# Editing a minibinder against the flagellar protein FlaF

The target was FlaF, a flagellar protein from Rhodospirillales, possibly one domain of it: MSQPIQIESLKIGEQDAFGLVEAAITLDQSRGDKARLAAALEQNLQLWVAIRTLVSDATSGLPDAVKTNLTRLSDFVADTTLKKGVEISDNTITTLVNVNLQISEGLLESANRT

The starting binder had 74 residues and three helices: SEEERRYRRRRRLRVLRIMERFARRLGPDERRRFLAALAELRANIDEDNDIFSNRVFRVLRAIGAAFFGPEAAQ

This is the structural model for those sequences.
Amino acid sequence: MSQPIQIESLKIGEQDAFGLVEAAITLDQSRGDKARLAAALEQNLQLWVAIRTLVSDATSGLPDAVKTNLTRLSDFVADTTLKKGVEISDNTITTLVNVNLQISEGLLESANRT
Amino acid sequence: SEEERRYRRRRRLRVLRIMERFARRLGPDERRRFLAALAELRANIDEDNDIFSNRVFRVLRAIGAAFFGPEAAQ
């Protein structure tokens, strides 16, 4: 009998890696459509706010260098999204997509422990 | 442009690689099913953007349901 996967049994890396990929695809699909972009930016911001909250928790267990990097990236996402919203450039959309994918890969590498 | 297609292809391969890491953590039957679905996506790596993304979302959400369980079932 396999154990069901529970939210608490998944470390910050696995759930966030999945969400980061989903948000990245949503952002990439929003190009040229401000209504889609607004929704994608909101989804991505909510994810990064949640990540920052988890990183700020003293019990998170992440290495300090990882916490610092995720905090800096979450600030970048928030600043970018809140300052310009749907007026961000296509290049900025690409940057947000790439950040999400890079972090997702890094989190999965840590969770894989290989 | 050709450069845009090359960057898009690289990004798609990265997404599939990440999804594959999730799929490989599932039990044997689900793993085989999702790896087959990912292979099909890879075979269509140059597909139109909307078509490719819709297929990727469907597979991604199915993998998520296998990992986290159907949230409606909780």
């Amino acid at each position: 009998m396999s154990q069901p996967i529970q939210i608490e049994s998944l470390k910050i890396g696995e759930q966030d890696a999945f969400g980061l990929v989903e948000a990245a695809i949503t952002l990439d699909q929003s190009r040229g459509d401000k209504a889609r972009l607004a929704a994608a930016l909101e989804q991505n911001l909510q994810l990064w706010v949640a990540i920052r909250t988890l990183v700020s928790d003293a019990t998170s267990g992440l290495p300090d260098a990882v916490k610092t990097n995720l905090t800096r990236l979450s600030d970048f996402v928030a600043d970018t999204t809140l300052k310009k919203g749907v007026e961000i450039s296509d290049n900025t959309i690409t940057t947000l997509v790439n950040v999400n994918l890079q972090i997702s890969e890094g989190l999965l590498e840590s969770a894989n422990r290989t | 442009s050709e450069e845009e297609r090359r960057y898009r292809r690289r990004r798609r391969l990265r997404v599939l690689r990440i999804m594959e890491r999730f799929a490989r953590r599932l039990g044997p039957d689900e793993r085989r099913r999702f790896l087959a679905a990912l292979a099909e996506l890879r075979a269509n790596i140059d597909e139109d953007n909307d078509i490719f993304s819709n297929r990727v979302f469907r597979v991604l959400r199915a993998i998520g349901a296998a990992f986290f369980g159907p949230e409606a079932a909780q």

The site on FlaF was almost entirely helical. It offered hydrophobic side chains, including F18, V21, I25, V97, L101 and L108, alongside acidic E14, E22, D28, E105 and E109, polar Q15, Q29 and N112, and basic R31 and R36.

Every structure and binding outcome here came from prediction, and none was measured. Each mutant was built from the best design so far, the incumbent, and compared with it.

## 1. G64->L

G64->L, in the binder's third helix, was predicted to disfavor binding. Leucine added bulk where glycine had no side chain, but neither version could be placed reliably on FlaF, so there were no contacts to explain the result. The starting design remained the incumbent.

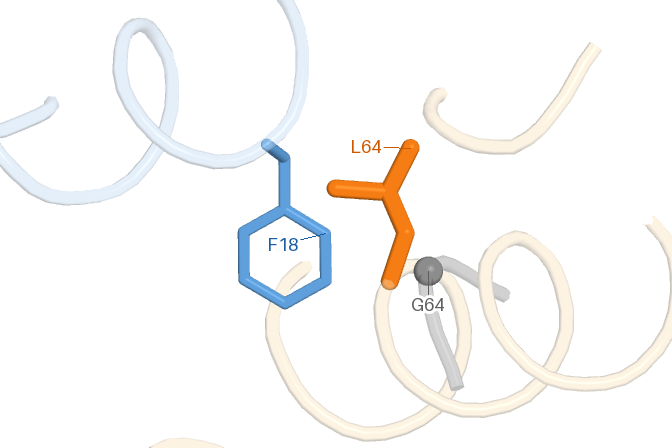
G64->L near target F18, with the old side chain in gray, the new one in orange and the target in blue. Here and below, any dashes link polar atoms that lie close in one sampled model; the text follows the consensus of the predictions, so the two can differ.

## 2. F22->M and F57->L

Compared with the incumbent, the binder carrying F22->M in helix 1 and F57->L in helix 3 showed a large gain in predicted affinity. A well-defined complex emerged, with binder M22 resting against target A17, F18 and L108, and binder L57 against target E22 and I25. Slimmer hydrophobic side chains may have fitted where rigid rings could not, though neither edit could be credited alone. Both were carried forward.

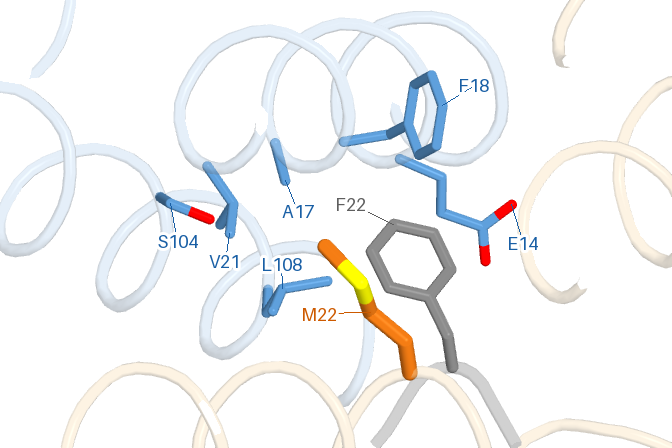
F22->M among target A17, F18, V21 and L108.

## 3. F68->L

F68->L, applied to helix 3, yielded a much looser binder in the prediction. The binder's phenylalanine had lain against target E14 and Q15, and with leucine the complex no longer had a dependable arrangement. The broad hydrophobic ring probably helped seat this end of the helix. F68 stayed.

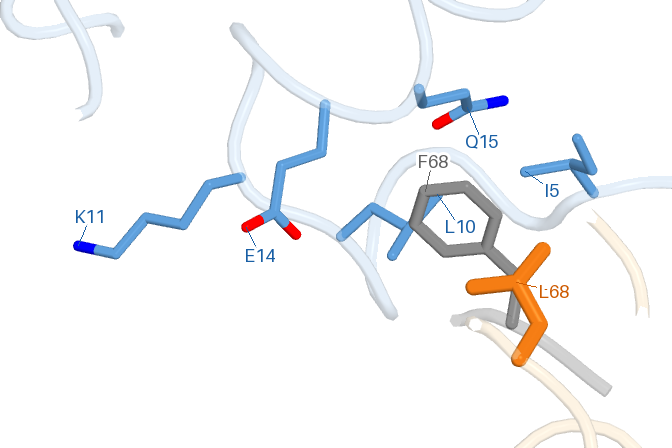
F68->L beside target L10, K11, E14 and Q15.

## 4. N54->D

Following N54->D in helix 3, the binder was expected to bind more weakly. Its asparagine had hydrogen-bonded to target Q29. Aspartate made no lasting contact, and binder D50 lost its own hydrogen bond to Q29. Aspartate has asparagine's shape but is charged and cannot donate a hydrogen bond, which may have upset the arrangement. The edit was dropped.

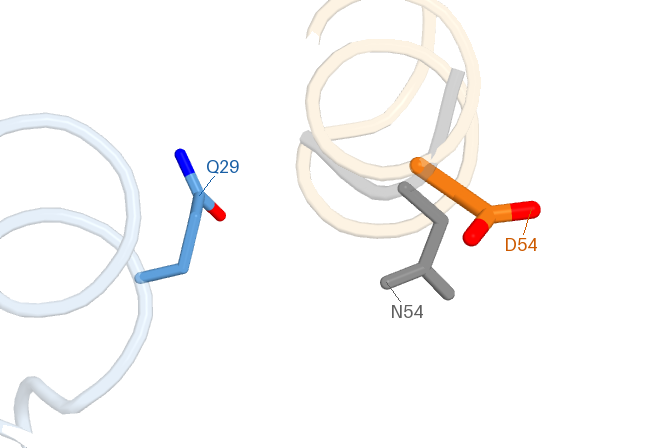
N54->D beside target Q29.

## 5. N54->H

In the modelled complex, the N54->H mutant bound far less favorably than the incumbent. Histidine did not keep the hydrogen bond to target Q29. Binder D50 also lost its bond to Q29, and binder R14 its packing against target E105. The bulkier ring plausibly held its polar atoms in unsuitable positions. The incumbent stood.

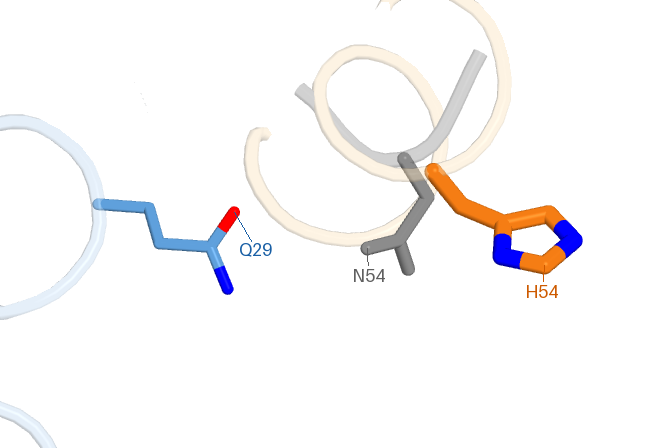
N54->H beside target Q29.

## 6. N54->Q

N54->Q was predicted to strongly disfavor binding. Glutamine carries the same amide one carbon farther out, yet it found no stable contact with target Q29, and a new hydrogen bond from binder R25 to target N112 did not compensate. Together with aspartate and histidine, this suggested that the position needed both asparagine's chemistry and its reach. N54 was retained.

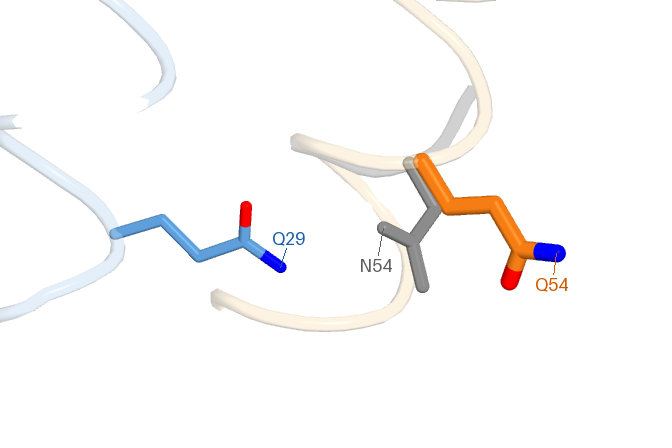
N54->Q beside target Q29.

## 7. F67->R

Relative to the incumbent, the binder carrying F67->R in helix 3 gained predicted affinity. Phenylalanine had only grazed target E14, whereas arginine lay along it and formed a salt bridge. Binder R25 also picked up a hydrogen bond to target N112. A long, positive side chain apparently suited this acidic spot better than a ring, and the mutant became the incumbent.

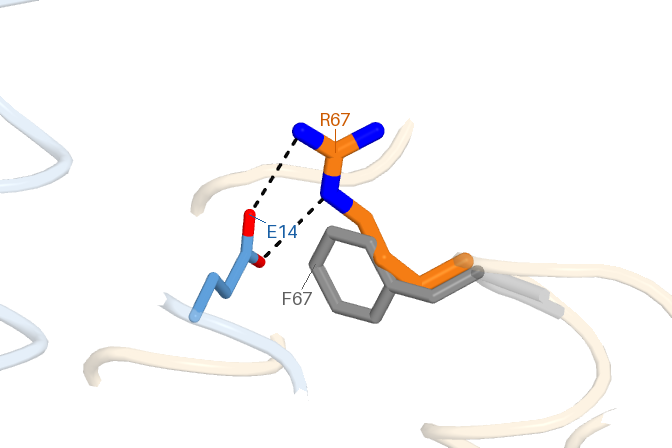
F67->R next to target E14.

## 8. L60->F

L60->F, in helix 3, produced a much looser binder in the model. Leucine had nestled against target F18, V21 and E22. Phenylalanine kept those partners and added target I25, but binder D50 lost its hydrogen bond to target Q29 and binder L57 its contact with target E22. The larger ring may have wedged neighboring turns out of position. The edit was discarded.

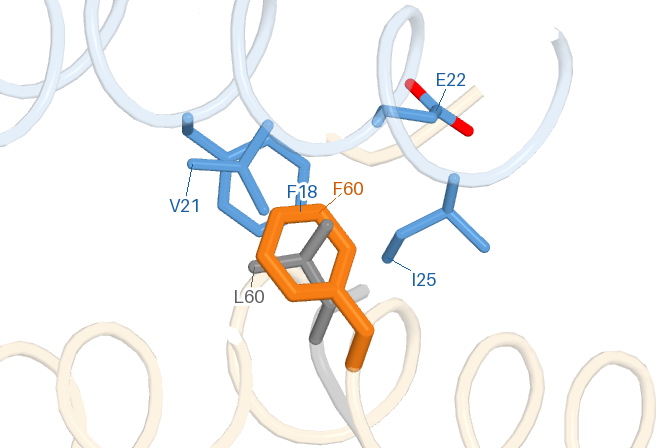
L60->F among target F18, V21, E22 and I25.

## 9. D50->P and R67->P

After D50->P and R67->P, both in helix 3, predicted binding was far weaker. Binder D50 had hydrogen-bonded to target Q29 and paired with target R36, while binder R67 had paired with target E14. The mutant could not be positioned with confidence. The prolines removed those charges and probably distorted the helix, though their separate effects were unknown. Neither was kept.

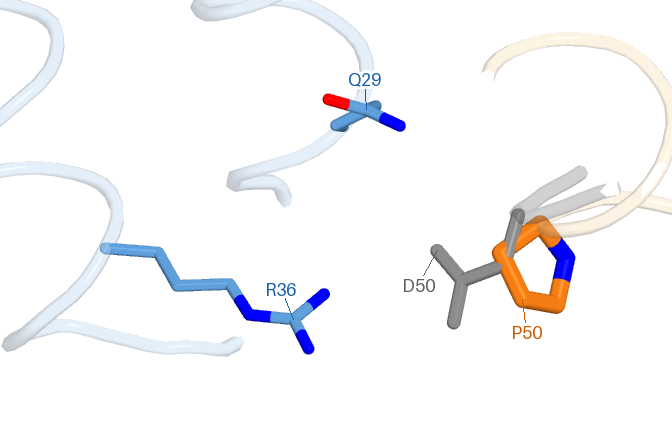
D50->P near target Q29 and R36.

## 10. I63->L

In simulations, the I63->L mutant was predicted to bind less favorably than the incumbent. On helix 3, isoleucine had pressed against target F18, which leucine merely brushed. Binder R67 gained contact with that ring without making up the difference. Since the two side chains are isomers, the position of the branch likely mattered. I63 stayed.

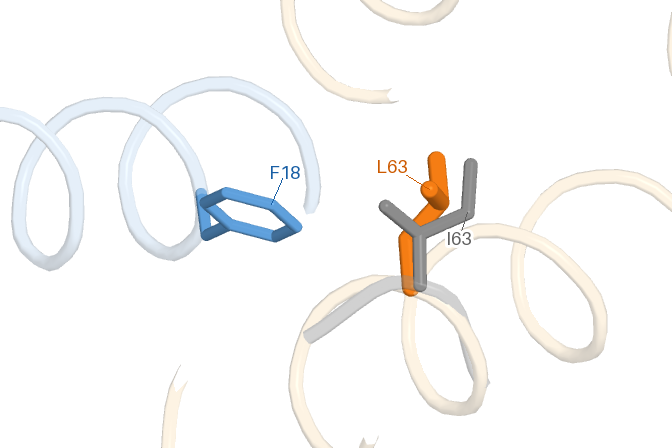
I63->L next to target F18.

## 11. R11->L

R11->L, in helix 1, was predicted to favor binding. Arginine had touched target V97 and formed a salt bridge with target D28, but sat close to the positive target R31. Leucine packed against both D28 and V97, and binder Y7 gained a hydrogen bond to target R31. Relief from charge repulsion seemingly outweighed the lost salt bridge. This mutant became the incumbent.

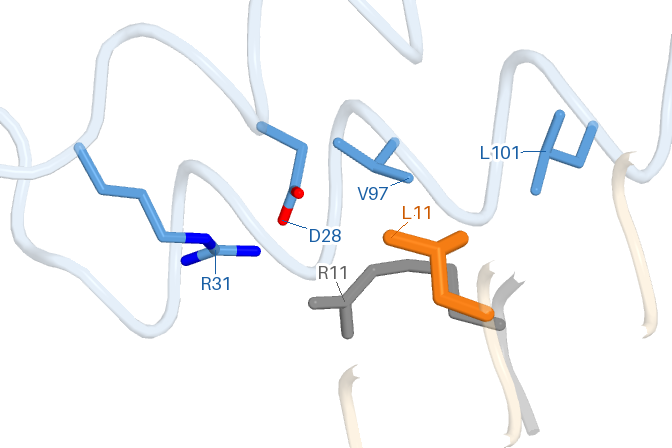
R11->L among target D28, R31, V97 and L101.

## 12. A72->G

Against the incumbent, the binder carrying A72->G showed essentially no change in computed affinity. This residue, in the binder's terminal loop, only skimmed target Q15 in either form, so the methyl group probably contributed little. The incumbent kept its alanine.

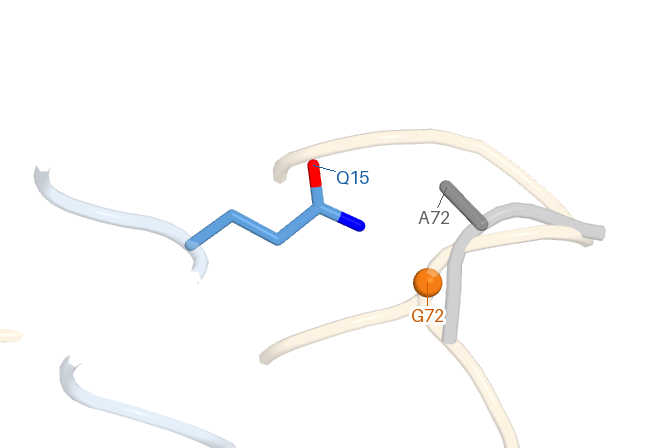
A72->G near target Q15.

## 13. M22->I and L57->K

M22->I in helix 1 and L57->K in helix 3 together yielded a looser predicted binder. Isoleucine kept methionine's contacts with target F18 and L108 but lost A17. Lysine retained the packing against target E22 and I25 and added hydrogen bonds to target T26 and Q29.

Elsewhere, binder I18 gained packing against target V21, while binder R25 and R67 lost theirs against target A111 and E14, respectively. The lost packing may have outweighed the new bonds, but neither edit could be singled out. Both were dropped.

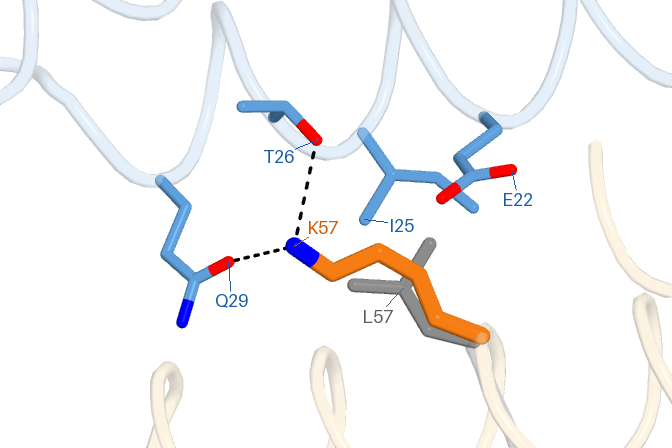
L57->K among target E22, I25, T26 and Q29.

## 14. R25->A and D29->E

Following R25->A in helix 1 and D29->E in helix 2, the binder was predicted to bind about as strongly as before. Arginine had packed against target E14 and A111, with a salt bridge to E14 and a hydrogen bond to target N112. Alanine kept none of this, and binder R67 lost its packing against target E14. Binder position 29 made no persistent contact either way. The contacts did not explain why these losses cost so little. The incumbent was unchanged.

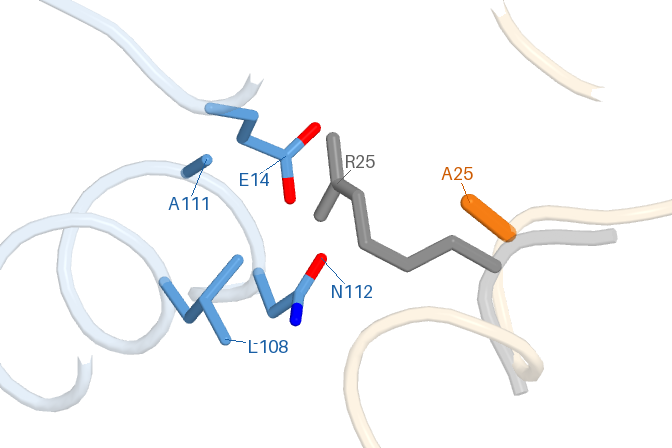
R25->A near target E14, L108, A111 and N112.

## 15. F68->H

In the computed complex, the F68->H mutant bound far less favorably than the incumbent. This helix 3 phenylalanine had covered target E14, Q15 and F18, whereas histidine made only glancing contact with Q15. As leucine had also fared badly, the position seemed to need a side chain both large and hydrophobic. F68 was retained.

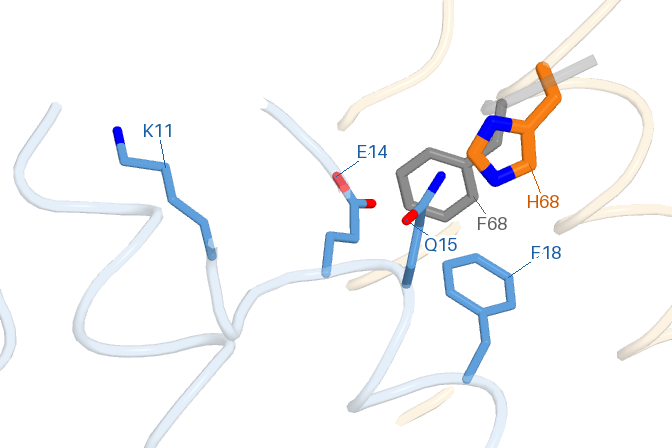
F68->H beside target K11, E14, Q15 and F18.

## 16. R25->F

R25->F, in helix 1, strongly disfavored binding in the prediction. The ring still lay against target E14 and A111, but without the salt bridge to E14 or the hydrogen bond to target N112, which binder R24 took over. Binder M22 traded target A17 for V21, and binder L60 and R67 lost their packing against target F18 and E14, respectively.

Alanine had been tolerated here alongside D29->E, so disruption by the rigid ring seemed a likelier cause than the missing charge. The edit was rejected.

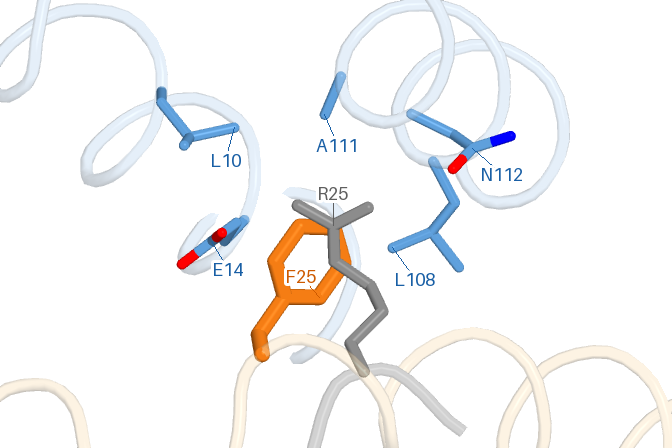
R25->F among target L10, E14, L108, A111 and N112.

## 17. D50->E

Compared with the incumbent, the binder carrying D50->E in helix 3 lost predicted affinity. Glutamate preserved the salt bridge to target R36 but not the hydrogen bond to target Q29, and binder V15 lost contact with target I25. The shorter aspartate probably had the reach to serve R36 and Q29 at once, and it stayed.

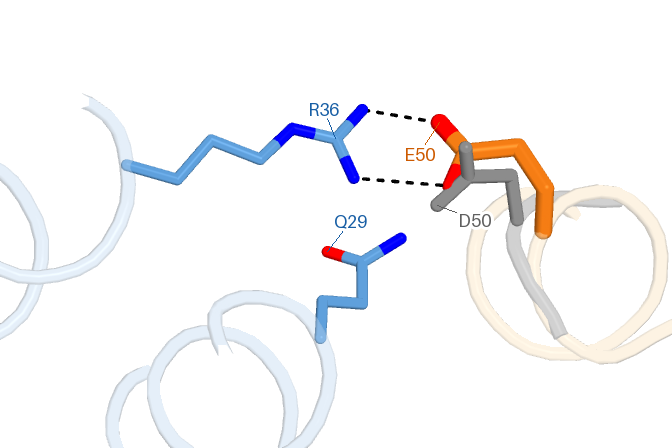
D50->E near target Q29 and R36.

## The final design

The best design came from mutant 11 and carried R11->L, F22->M, F57->L and F67->R. It was predicted to bind far better than the start, with a confidently modelled interface.

Its sequence was: SEEERRYRRRLRLRVLRIMERMARRLGPDERRRFLAALAELRANIDEDNDIFSNRVLRVLRAIGAARFGPEAAQ

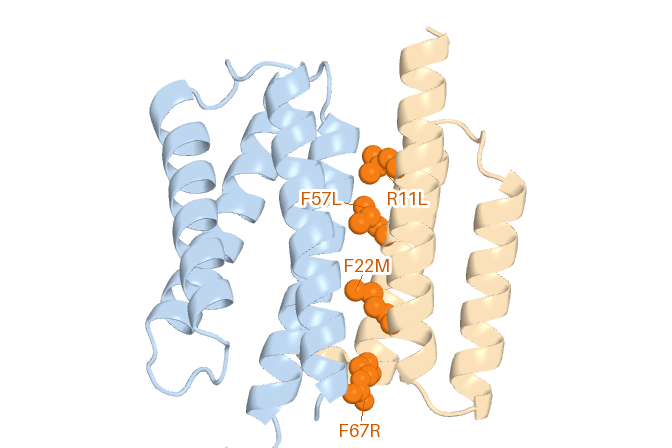
The final complex, with FlaF in pale blue, the binder in pale orange and side chains that differ from the start as orange spheres.

## What FlaF wants from a binder

The predictions favored closely fitted hydrophobic side chains on binder helices 1 and 3. Binder M22, L57, L60 and I63 covered the patch around target F18, V21 and I25, while binder F68 supplied a large hydrophobic ring against target E14, Q15 and F18. Binder V15 and I18 met target L101, and binder R14, R21 and R61 paired with target E105, E109 and E22, though those positions were never varied.

Around that core, the predictions favored short polar side chains, binder D50 and N54, facing target Q29, with D50 also pairing with target R36. They preferred a positive binder R67 by target E14 and an uncharged binder L11 near target R31.

They disfavored phenylalanine at binder position 25 or 60, or at 22 and 57 together, as well as leucine at 64, smaller residues at 68, the I22 and K57 combination, and paired prolines in helix 3. Even conservative swaps at 50, 54 and 63 lowered predicted affinity, and extra local contacts were no guarantee of a gain when neighboring ones were lost.